# Refining a minibinder against a Flavobacterium GIY-YIG protein

The target is a GIY-YIG domain-containing protein from Flavobacterium, and the sequence shown may be just one domain of it.

Target sequence: MKFYYVYILRCFDGTFYTGITNNVEARLNQHNAGLNPESYTYTRRPVNLEYIQEFTDPAQAIAFEKKFKKWSKAKKEALIKNDFDAIQALAECRNASHSKYKP

Its binding site combines strand residues (Y4, Y7, Y17, G19, I20, T21), a helical stretch running from P58 to K69, and a more polar flank around R27, Q30, H31 and N36. All structures and binding outcomes here are computed predictions, not assay measurements.

Starting binder: DILDYAVNYLKKNGIYKANVMIEFLELMLDDLKDTGDRSPEAIAEINELKDAIRVVKKLRDAAQ

Co-folded model of the target and the binder:
């Protein structure tokens, strides 16, 4: 079984960038390296990884990515805050949650 | 690799899902290209994604 990630970066201006990859760490580093002056993130560096959603089903990854892009900033902030709480719970006892950032 | 993932997805879910797989691969390709990374590793990854898209499109077209 192969895993893919929808990842969410918080840009310096407080806005968000969303992408799909099999290697989130590499993508974070690539965006911060400033290799494409035309990218959304170029003028908004540094960017920080705020959220990761793991998928094995491409349809679910597409649906999540599209839904997140349509959300208001407040909804995006709420999702990120909830994932933070889930990460805390995992550090103390294992609990099934739908999304988390992995160190 | 990504091509094996794509082919196995179609075997399991049916060829009528080919357009879903193409959209997924194009989103991954667009994300990588947006980074501007032109290292040999990034170029190889870009080419793998392009190849997977090409193969899935051929499978879709052959099945019509």
């Amino acid at each position: 079984m192969k895993f893919y990630y929808v990842y969410i970066l918080r840009c310096f201006d407080g806005t968000f960038y969303t992408g799909i990859t099999n290697n989130v760490e590499a993508r974070l580093n690539q965006h911060n390296a400033g290799l494409n002056p035309e990218s959304y993130t170029y003028t908004r560096r540094p960017v920080n990884l705020e959220y990761i959603q793991e998928f094995t089903d491409p349809a679910q990854a597409i649906a999540f990515e599209k839904k997140f892009k349509k959300w208001s900033k407040a909804k995006k902030e709420a999702l990120i805050k909830n994932d933070f709480d889930a990460i805390q719970a995992l550090a103390e006892c294992r609990n099934a949650s739908h999304s988390k950032y992995k160190p | 690799d990504i091509l094996d993932y794509a082919v196995n997805y179609l075997k399991k879910n049916g060829i009528y899902k080919a357009n879903v797989m193409i959209e997924f691969l194009e989103l991954m390709l667009d994300d990588l290209k947006d980074t501007g990374d032109r290292s040999p590793e990034a170029i190889a990854e870009i080419n793998e994604l392009k190849d997977a898209i090409r193969v899935v499109k051929k499978l879709r077209d052959a099945a019509q």

This 64-residue minibinder meets the target mainly through its second helix, with help from the first and third. Each step makes substitutions in the parent sequence, meaning the best binder so far, and is judged against it.

1. Y5→L changes a tyrosine in the binder's first helix that rests on target Y4 and hydrogen-bonds to the backbone of target T56. The bottom line is much poorer predicted binding, so the parent stays. The variant cannot be placed reliably, leaving its contacts unknown. Leucine may lack the reach and flat face needed to cover this spot.

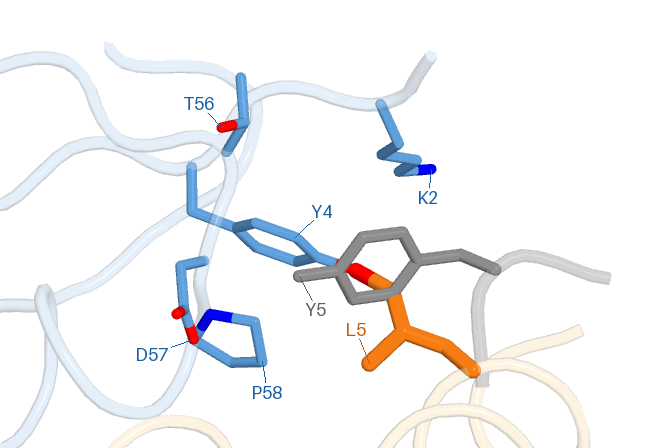
Y5→L near target Y4, T56 and P58, with the old side chain gray, the new one orange and target residues blue. These views use one predicted model apiece and draw its polar contacts as dashes; the discussion ignores those that don't recur across predictions.

2. L27→K replaces a second-helix leucine lying against target I20 and I62. For this variant, we'd expect stronger binding, and it becomes the parent. Lysine keeps both contacts and adds a salt bridge to target E65, despite the like charge of target K69 nearby. Its hydrocarbon stem probably does leucine's job while its tip finds a charged partner. Elsewhere, binder Y9 and D31 gain hydrogen bonds to target D57 and H31, respectively.

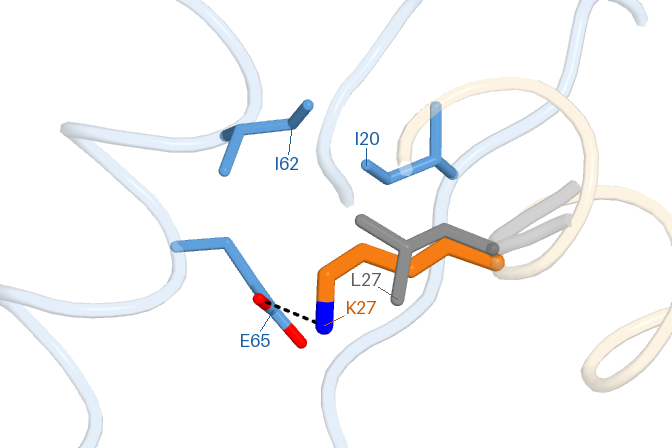
L27→K with target I20, I62 and E65.

3. Y5→F/Y16→G/D37→S/A42→S alters Y5, now resting on target Y4 and P58 as well as bonding to T56, and loop residue D37, which hydrogen-bonds to target Q30 and touches L35. Binder Y16 and A42 have no steady contacts. The result is predicted to grip more firmly, and all four substitutions carry forward. F5 keeps the packing without the hydrogen bond, suggesting that the ring matters more than the hydroxyl. S37 still touches target Q30, and S42 now hydrogen-bonds to it. No single change can take the credit.

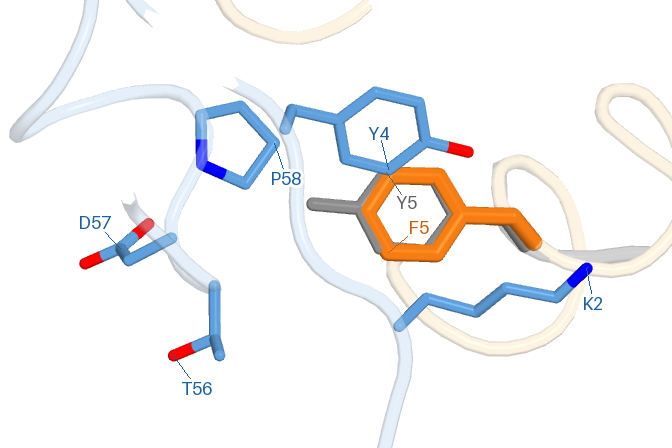
Y5→F beside target Y4, T56 and P58.

4. E23→N/K27→Q/L32→I/D34→W falls entirely in the second helix. E23 and K27 form salt bridges with target K66 and E65, L32 leans on target R27, and D34 hydrogen-bonds to target Y17 and N36. With these changes, the binder is expected to bind far less tightly, and the parent stands. No dependable complex emerges. Removing the charges behind two salt bridges is a plausible cause, though the bulky tryptophan could also contribute.

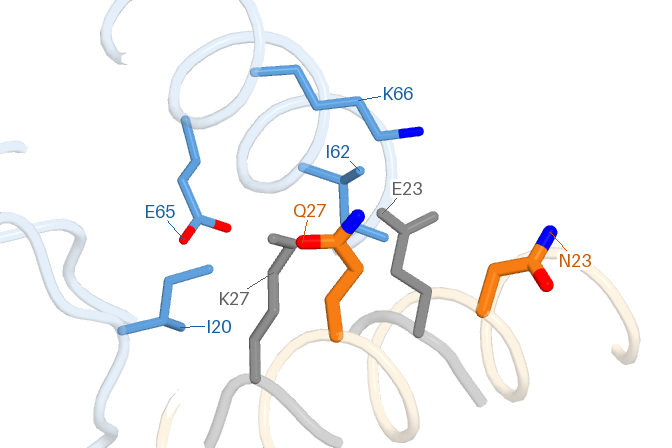
K27→Q and E23→N with target I20, I62, E65 and K66.

5. F24→Y adds a hydroxyl to a second-helix ring nestled among target Y4, I20, P58, A61 and I62. The predicted result is poorer binding, so F24 stays. Tyrosine touches the same five residues, so the contacts alone do not explain the loss. Most likely, this hydrophobic pocket takes the hydroxyl out of water without offering it a partner.

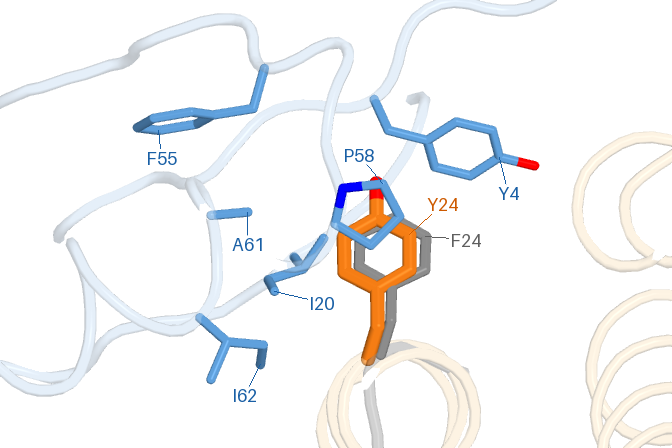
F24→Y among target Y4, I20, P58, A61 and I62.

6. I2→A/F5→H/M21→K/L32→M changes three residues that cover target Y4 and P58, plus the leucine against target R27. We'd expect weaker binding than the parent's, and the variant is dropped. A2 loses contact, H5 touches target K2 instead, and K21 only grazes Y4 and P58, while M32 still meets R27. Smaller or more polar side chains probably leave the hydrophobic patch poorly covered.

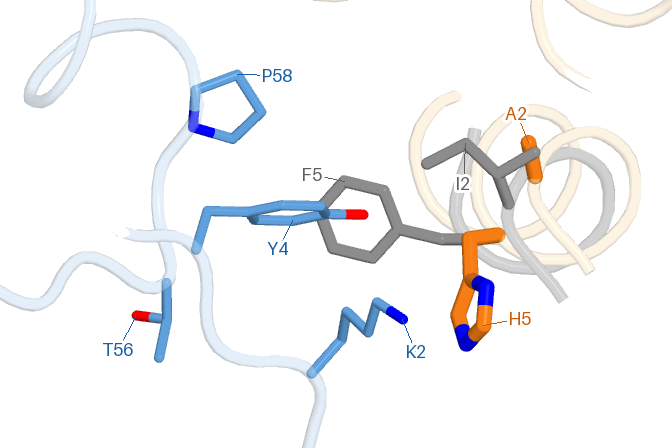
F5→H and I2→A near target K2, Y4 and P58.

7. V7→L/K33→A/S37→D/K50→E involves two residues without steady contacts, V7 and K50, along with K33, whose backbone hydrogen-bonds to target N36, and S37, which touches target Q30. The modelled grip is about as firm as before, so the parent is retained. D37 regains its bond to Q30 and its contact with target L35, but A33 barely reaches N36, and binder Y9 and D34 each lose a hydrogen bond. Gains and losses may cancel.

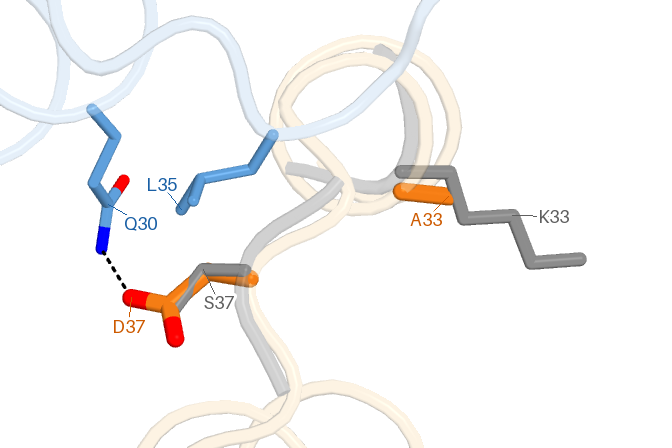
S37→D and K33→A with target Q30 and L35.

8. D1→N/K33→L/I43→L changes the N-terminal residue, which brushes target K2, the lysine whose backbone bonds to target N36, and a third-helix residue with no steady contact. This binder is expected to bind more tightly and becomes the parent. The contacts do not explain why: N1 and L43 make no lasting ones, and L33 only skims N36. Leucine favors helices, so a steadier binder fold is one possibility.

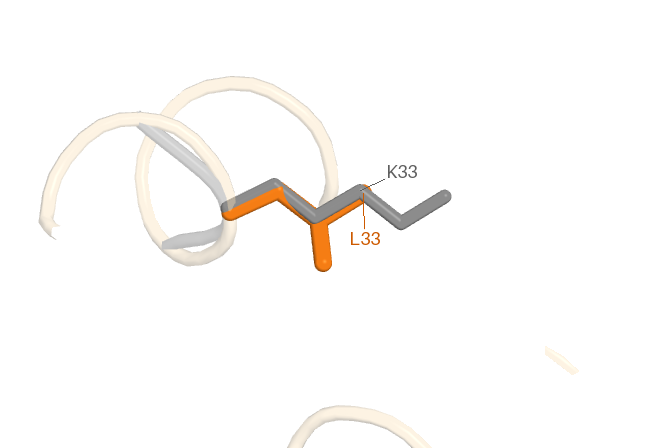
Close-up of binder K33→L, with no target residue near enough to be drawn.

9. F5→Y/K27→L/L33→K restores three starting residues. In the parent, F5 covers target Y4 and P58, K27 spans target I20, I62 and E65, and L33 skims target N36. On balance, predicted binding is poorer, and the parent stays. Y5 and K33 recover their hydrogen bonds to target T56 and N36, but L27 touches only I20. Given step 2, losing the lysine's salt bridge probably contributes.

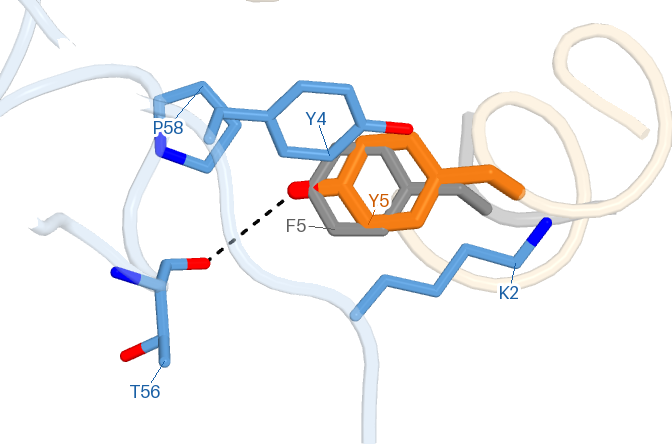
F5→Y beside target K2, Y4, T56 and P58.

10. E23→M/L32→Q/G36→I/S37→L replaces the salt-bridge partner of target K66, the leucine on target R27, and two loop residues near target Q30, L35 and N36. We'd expect much weaker binding, so none is kept. M23 touches K66 without pairing charges, Q32 hydrogen-bonds to R27, I36 grazes N36, and L37 loses contact. Binder S42 also gives up its bond to Q30. The lost salt bridge may hurt, as may forcing a branched residue into a loop position held by glycine.

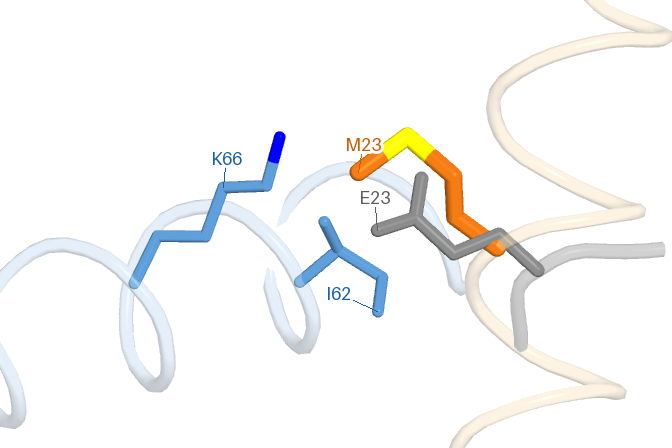
E23→M with target I62 and K66.

11. I2→V/F5→W/L33→Y alters two first-helix residues resting on target Y4, along with the leucine skimming target N36. The variant is predicted to hold on about as firmly, and the parent remains. V2 barely reaches Y4, but W5 covers target K2, Y4 and P58, and the Y33 backbone bonds to N36. Position 5 appears to accept a larger ring, which may offset the smaller valine.

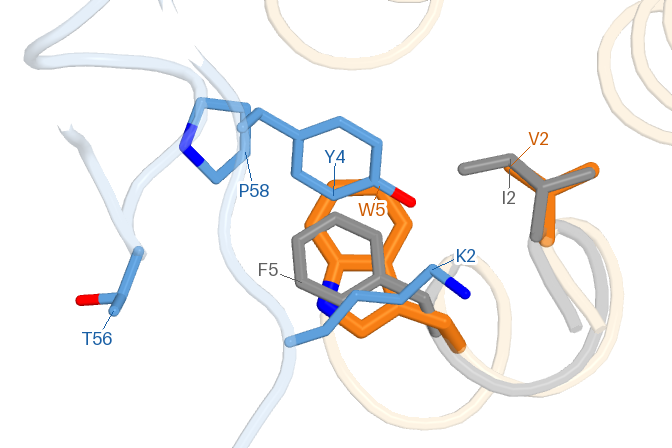
F5→W and I2→V near target K2, Y4 and P58.

12. F5→M/V20→K/E23→K/D31→K changes the ring on target Y4, the valine on target P58 and A59, the partner of target K66, and a second-helix aspartate that hydrogen-bonds to target Y7, Y17 and H31. The binder is expected to bind far less tightly and is set aside. M5 touches only Y4, and K20 and K23 barely meet the target. K31 trades three hydrogen bonds for one to the backbone of target T18 and sits near target K69. Added positive charge probably suits this lysine-bearing surface poorly.

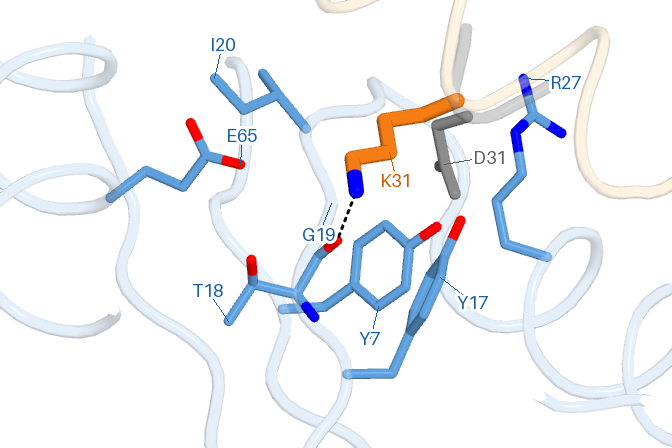
D31→K with target Y7, Y17, T18 and G19.

13. N19→D/V20→T/L32→V changes three second-helix residues: N19 has no steady contact, V20 lies on target P58 and A59, and L32 lies on target R27. The prediction comes down to poorer binding, leaving the parent in place. D19 stays clear of the target, T20 keeps only A59, and V32 still touches R27. Binder D31 swaps its bond to target H31 for a salt bridge with R27. Either the more polar threonine or the shorter valine could be responsible.

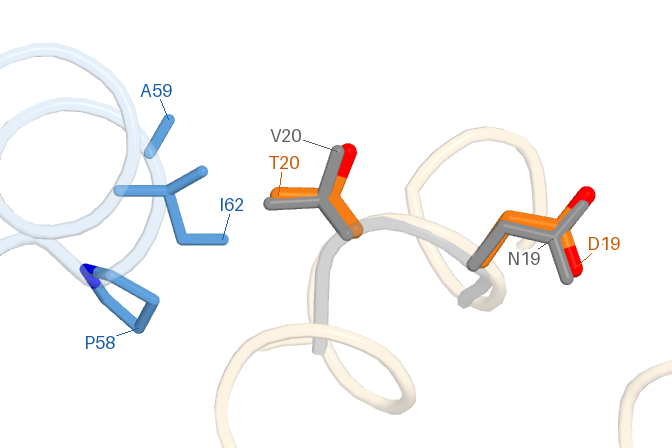
V20→T and N19→D near target P58, A59 and I62.

14. F5→Y/F24→R/D31→K/T35→F replaces the ring on target Y4 and P58, the ring in the hydrophobic pocket, the triply hydrogen-bonded aspartate, and a threonine against target Q30 and H31. We'd expect far weaker binding, and the parent is kept. The model finds no trustworthy placement. Putting a charge in the pocket while reversing the charge at binder position 31 probably undermines two anchors at once.

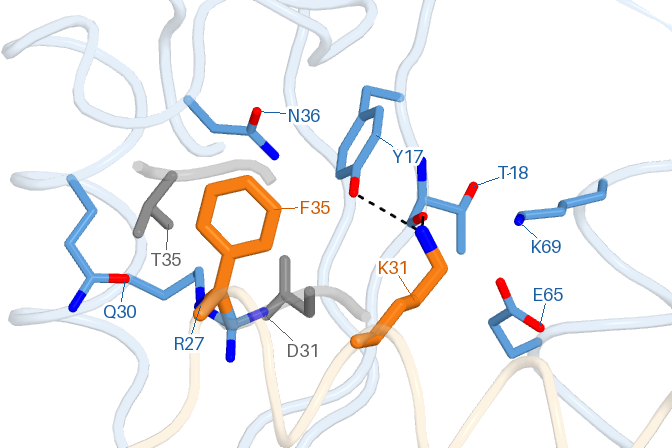
D31→K and T35→F with target Y17, R27, Q30 and N36.

15. F5→H/V20→T/D34→G/S37→D alters two residues on target P58, the aspartate bonded to target Y17 and N36, and the serine beside target Q30. The predicted grip is less firm, so the parent stays. H5 again touches only target K2, T20 leaves P58, and G34 keeps just its backbone bond to N36. D37 gains a bond to Q30, apparently too little to compensate. Glycine may also loosen the second helix.

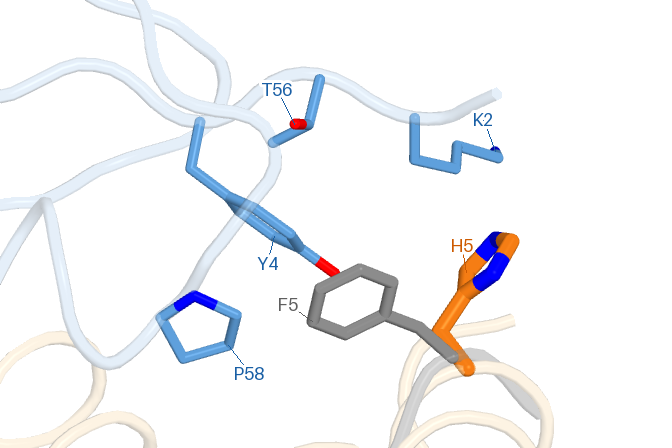
F5→H near target K2, Y4, T56 and P58.

16. V20→L/E23→M/M28→A/D31→R changes the valine on target P58 and A59, the partner of target K66, a methionine spanning target Y4, I20 and T21, and the aspartate bonded to target Y7, Y17 and H31. Binding is expected to be much looser, and the variant is discarded. It has no reliable docked position. Alanine probably leaves a gap over the strands, and arginine cannot stand in for aspartate as a hydrogen-bond acceptor.

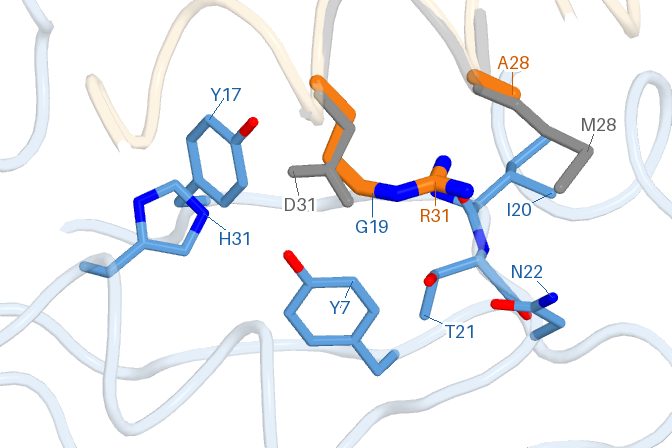
D31→R and M28→A, overlaid on the parent's pose, with target Y7, Y17, I20 and T21.

17. F24→Y/D31→E/L33→M/E45→Y alters the pocket ring, the same aspartate, the leucine skimming target N36, and a third-helix glutamate paired with target R27. The upshot is much poorer predicted binding, so the parent holds. Y24 loses target A61, and E31 bonds to target Y7 and Y17 but not H31. M33 still skims N36, while Y45 exchanges the salt bridge for a hydrogen bond to target N22. F24→Y is already unfavorable alone, and the longer acid and lost charge pair may add to the cost.

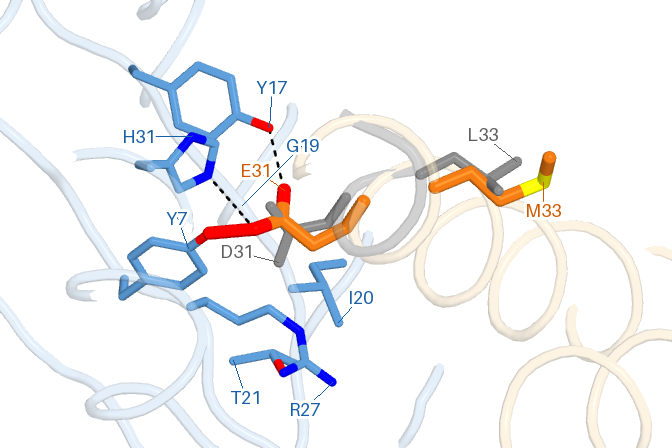
D31→E and L33→M with target Y7, Y17, I20 and H31.

18. L32→V shortens the second-helix leucine resting on target R27. For this variant, we'd expect weaker binding, so L32 stays. Valine still touches R27, but binder D31 again pairs with R27 and loses target H31, so this substitution could account for much of step 13. Leucine may hold the arginine in a better position, and valine is also less suited to a helix.

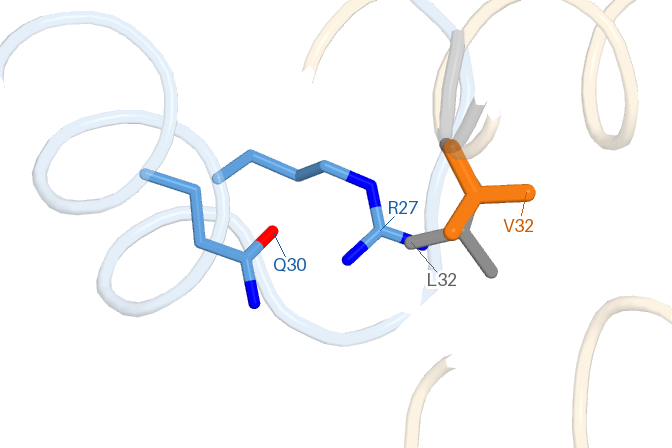
L32→V beside target R27 and Q30.

The best design overall comes from step 8 and carries D1→N/Y5→F/Y16→G/L27→K/K33→L/D37→S/A42→S/I43→L. It is predicted to bind far better than the starting binder, with a confidently modelled interface.

Final binder: NILDFAVNYLKKNGIGKANVMIEFLEKMLDDLLDTGSRSPESLAEINELKDAIRVVKKLRDAAQ

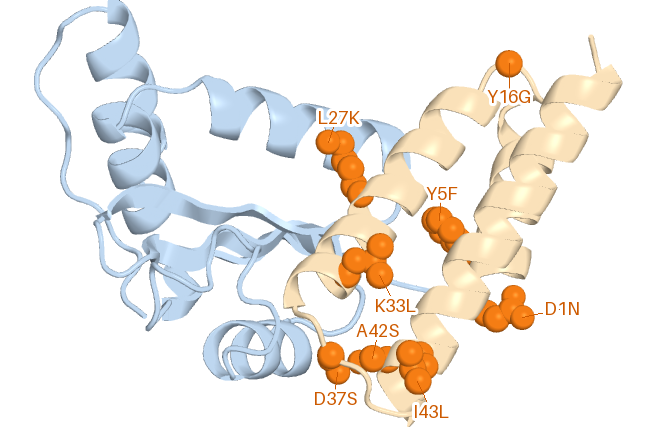
The final complex, with the target pale blue, the binder pale orange and side chains that differ from the start as orange spheres.

The predictions favor a hydrophobic center with well-matched polar groups around it. Binder position 24 wants phenylalanine in the pocket formed by target Y4, I20, P58, A61 and I62. Position 5 wants a large aromatic ring over target Y4 and P58, supported by nonpolar binder residues I2, V20, M21 and M28. Lysine at position 27 both packs and pairs with target E65, while leucine suits position 32, against target R27.

Evidence for the other polar positions comes from combined substitutions and is less certain. It favors binder D31 bonded to target Y7, Y17 and H31, binder D34 bonded to target Y17, and glutamates at 23 and 45 facing target K66 and R27. Binder positions 33 and 37 appear more forgiving.

The changes to avoid are polar groups in the pocket, leucine or histidine at position 5, valine at 32, and positive charges at 23 or 31. An extra hydrogen bond at the edge does not by itself promise better predicted binding, especially when it comes with a loss of central packing or a salt bridge.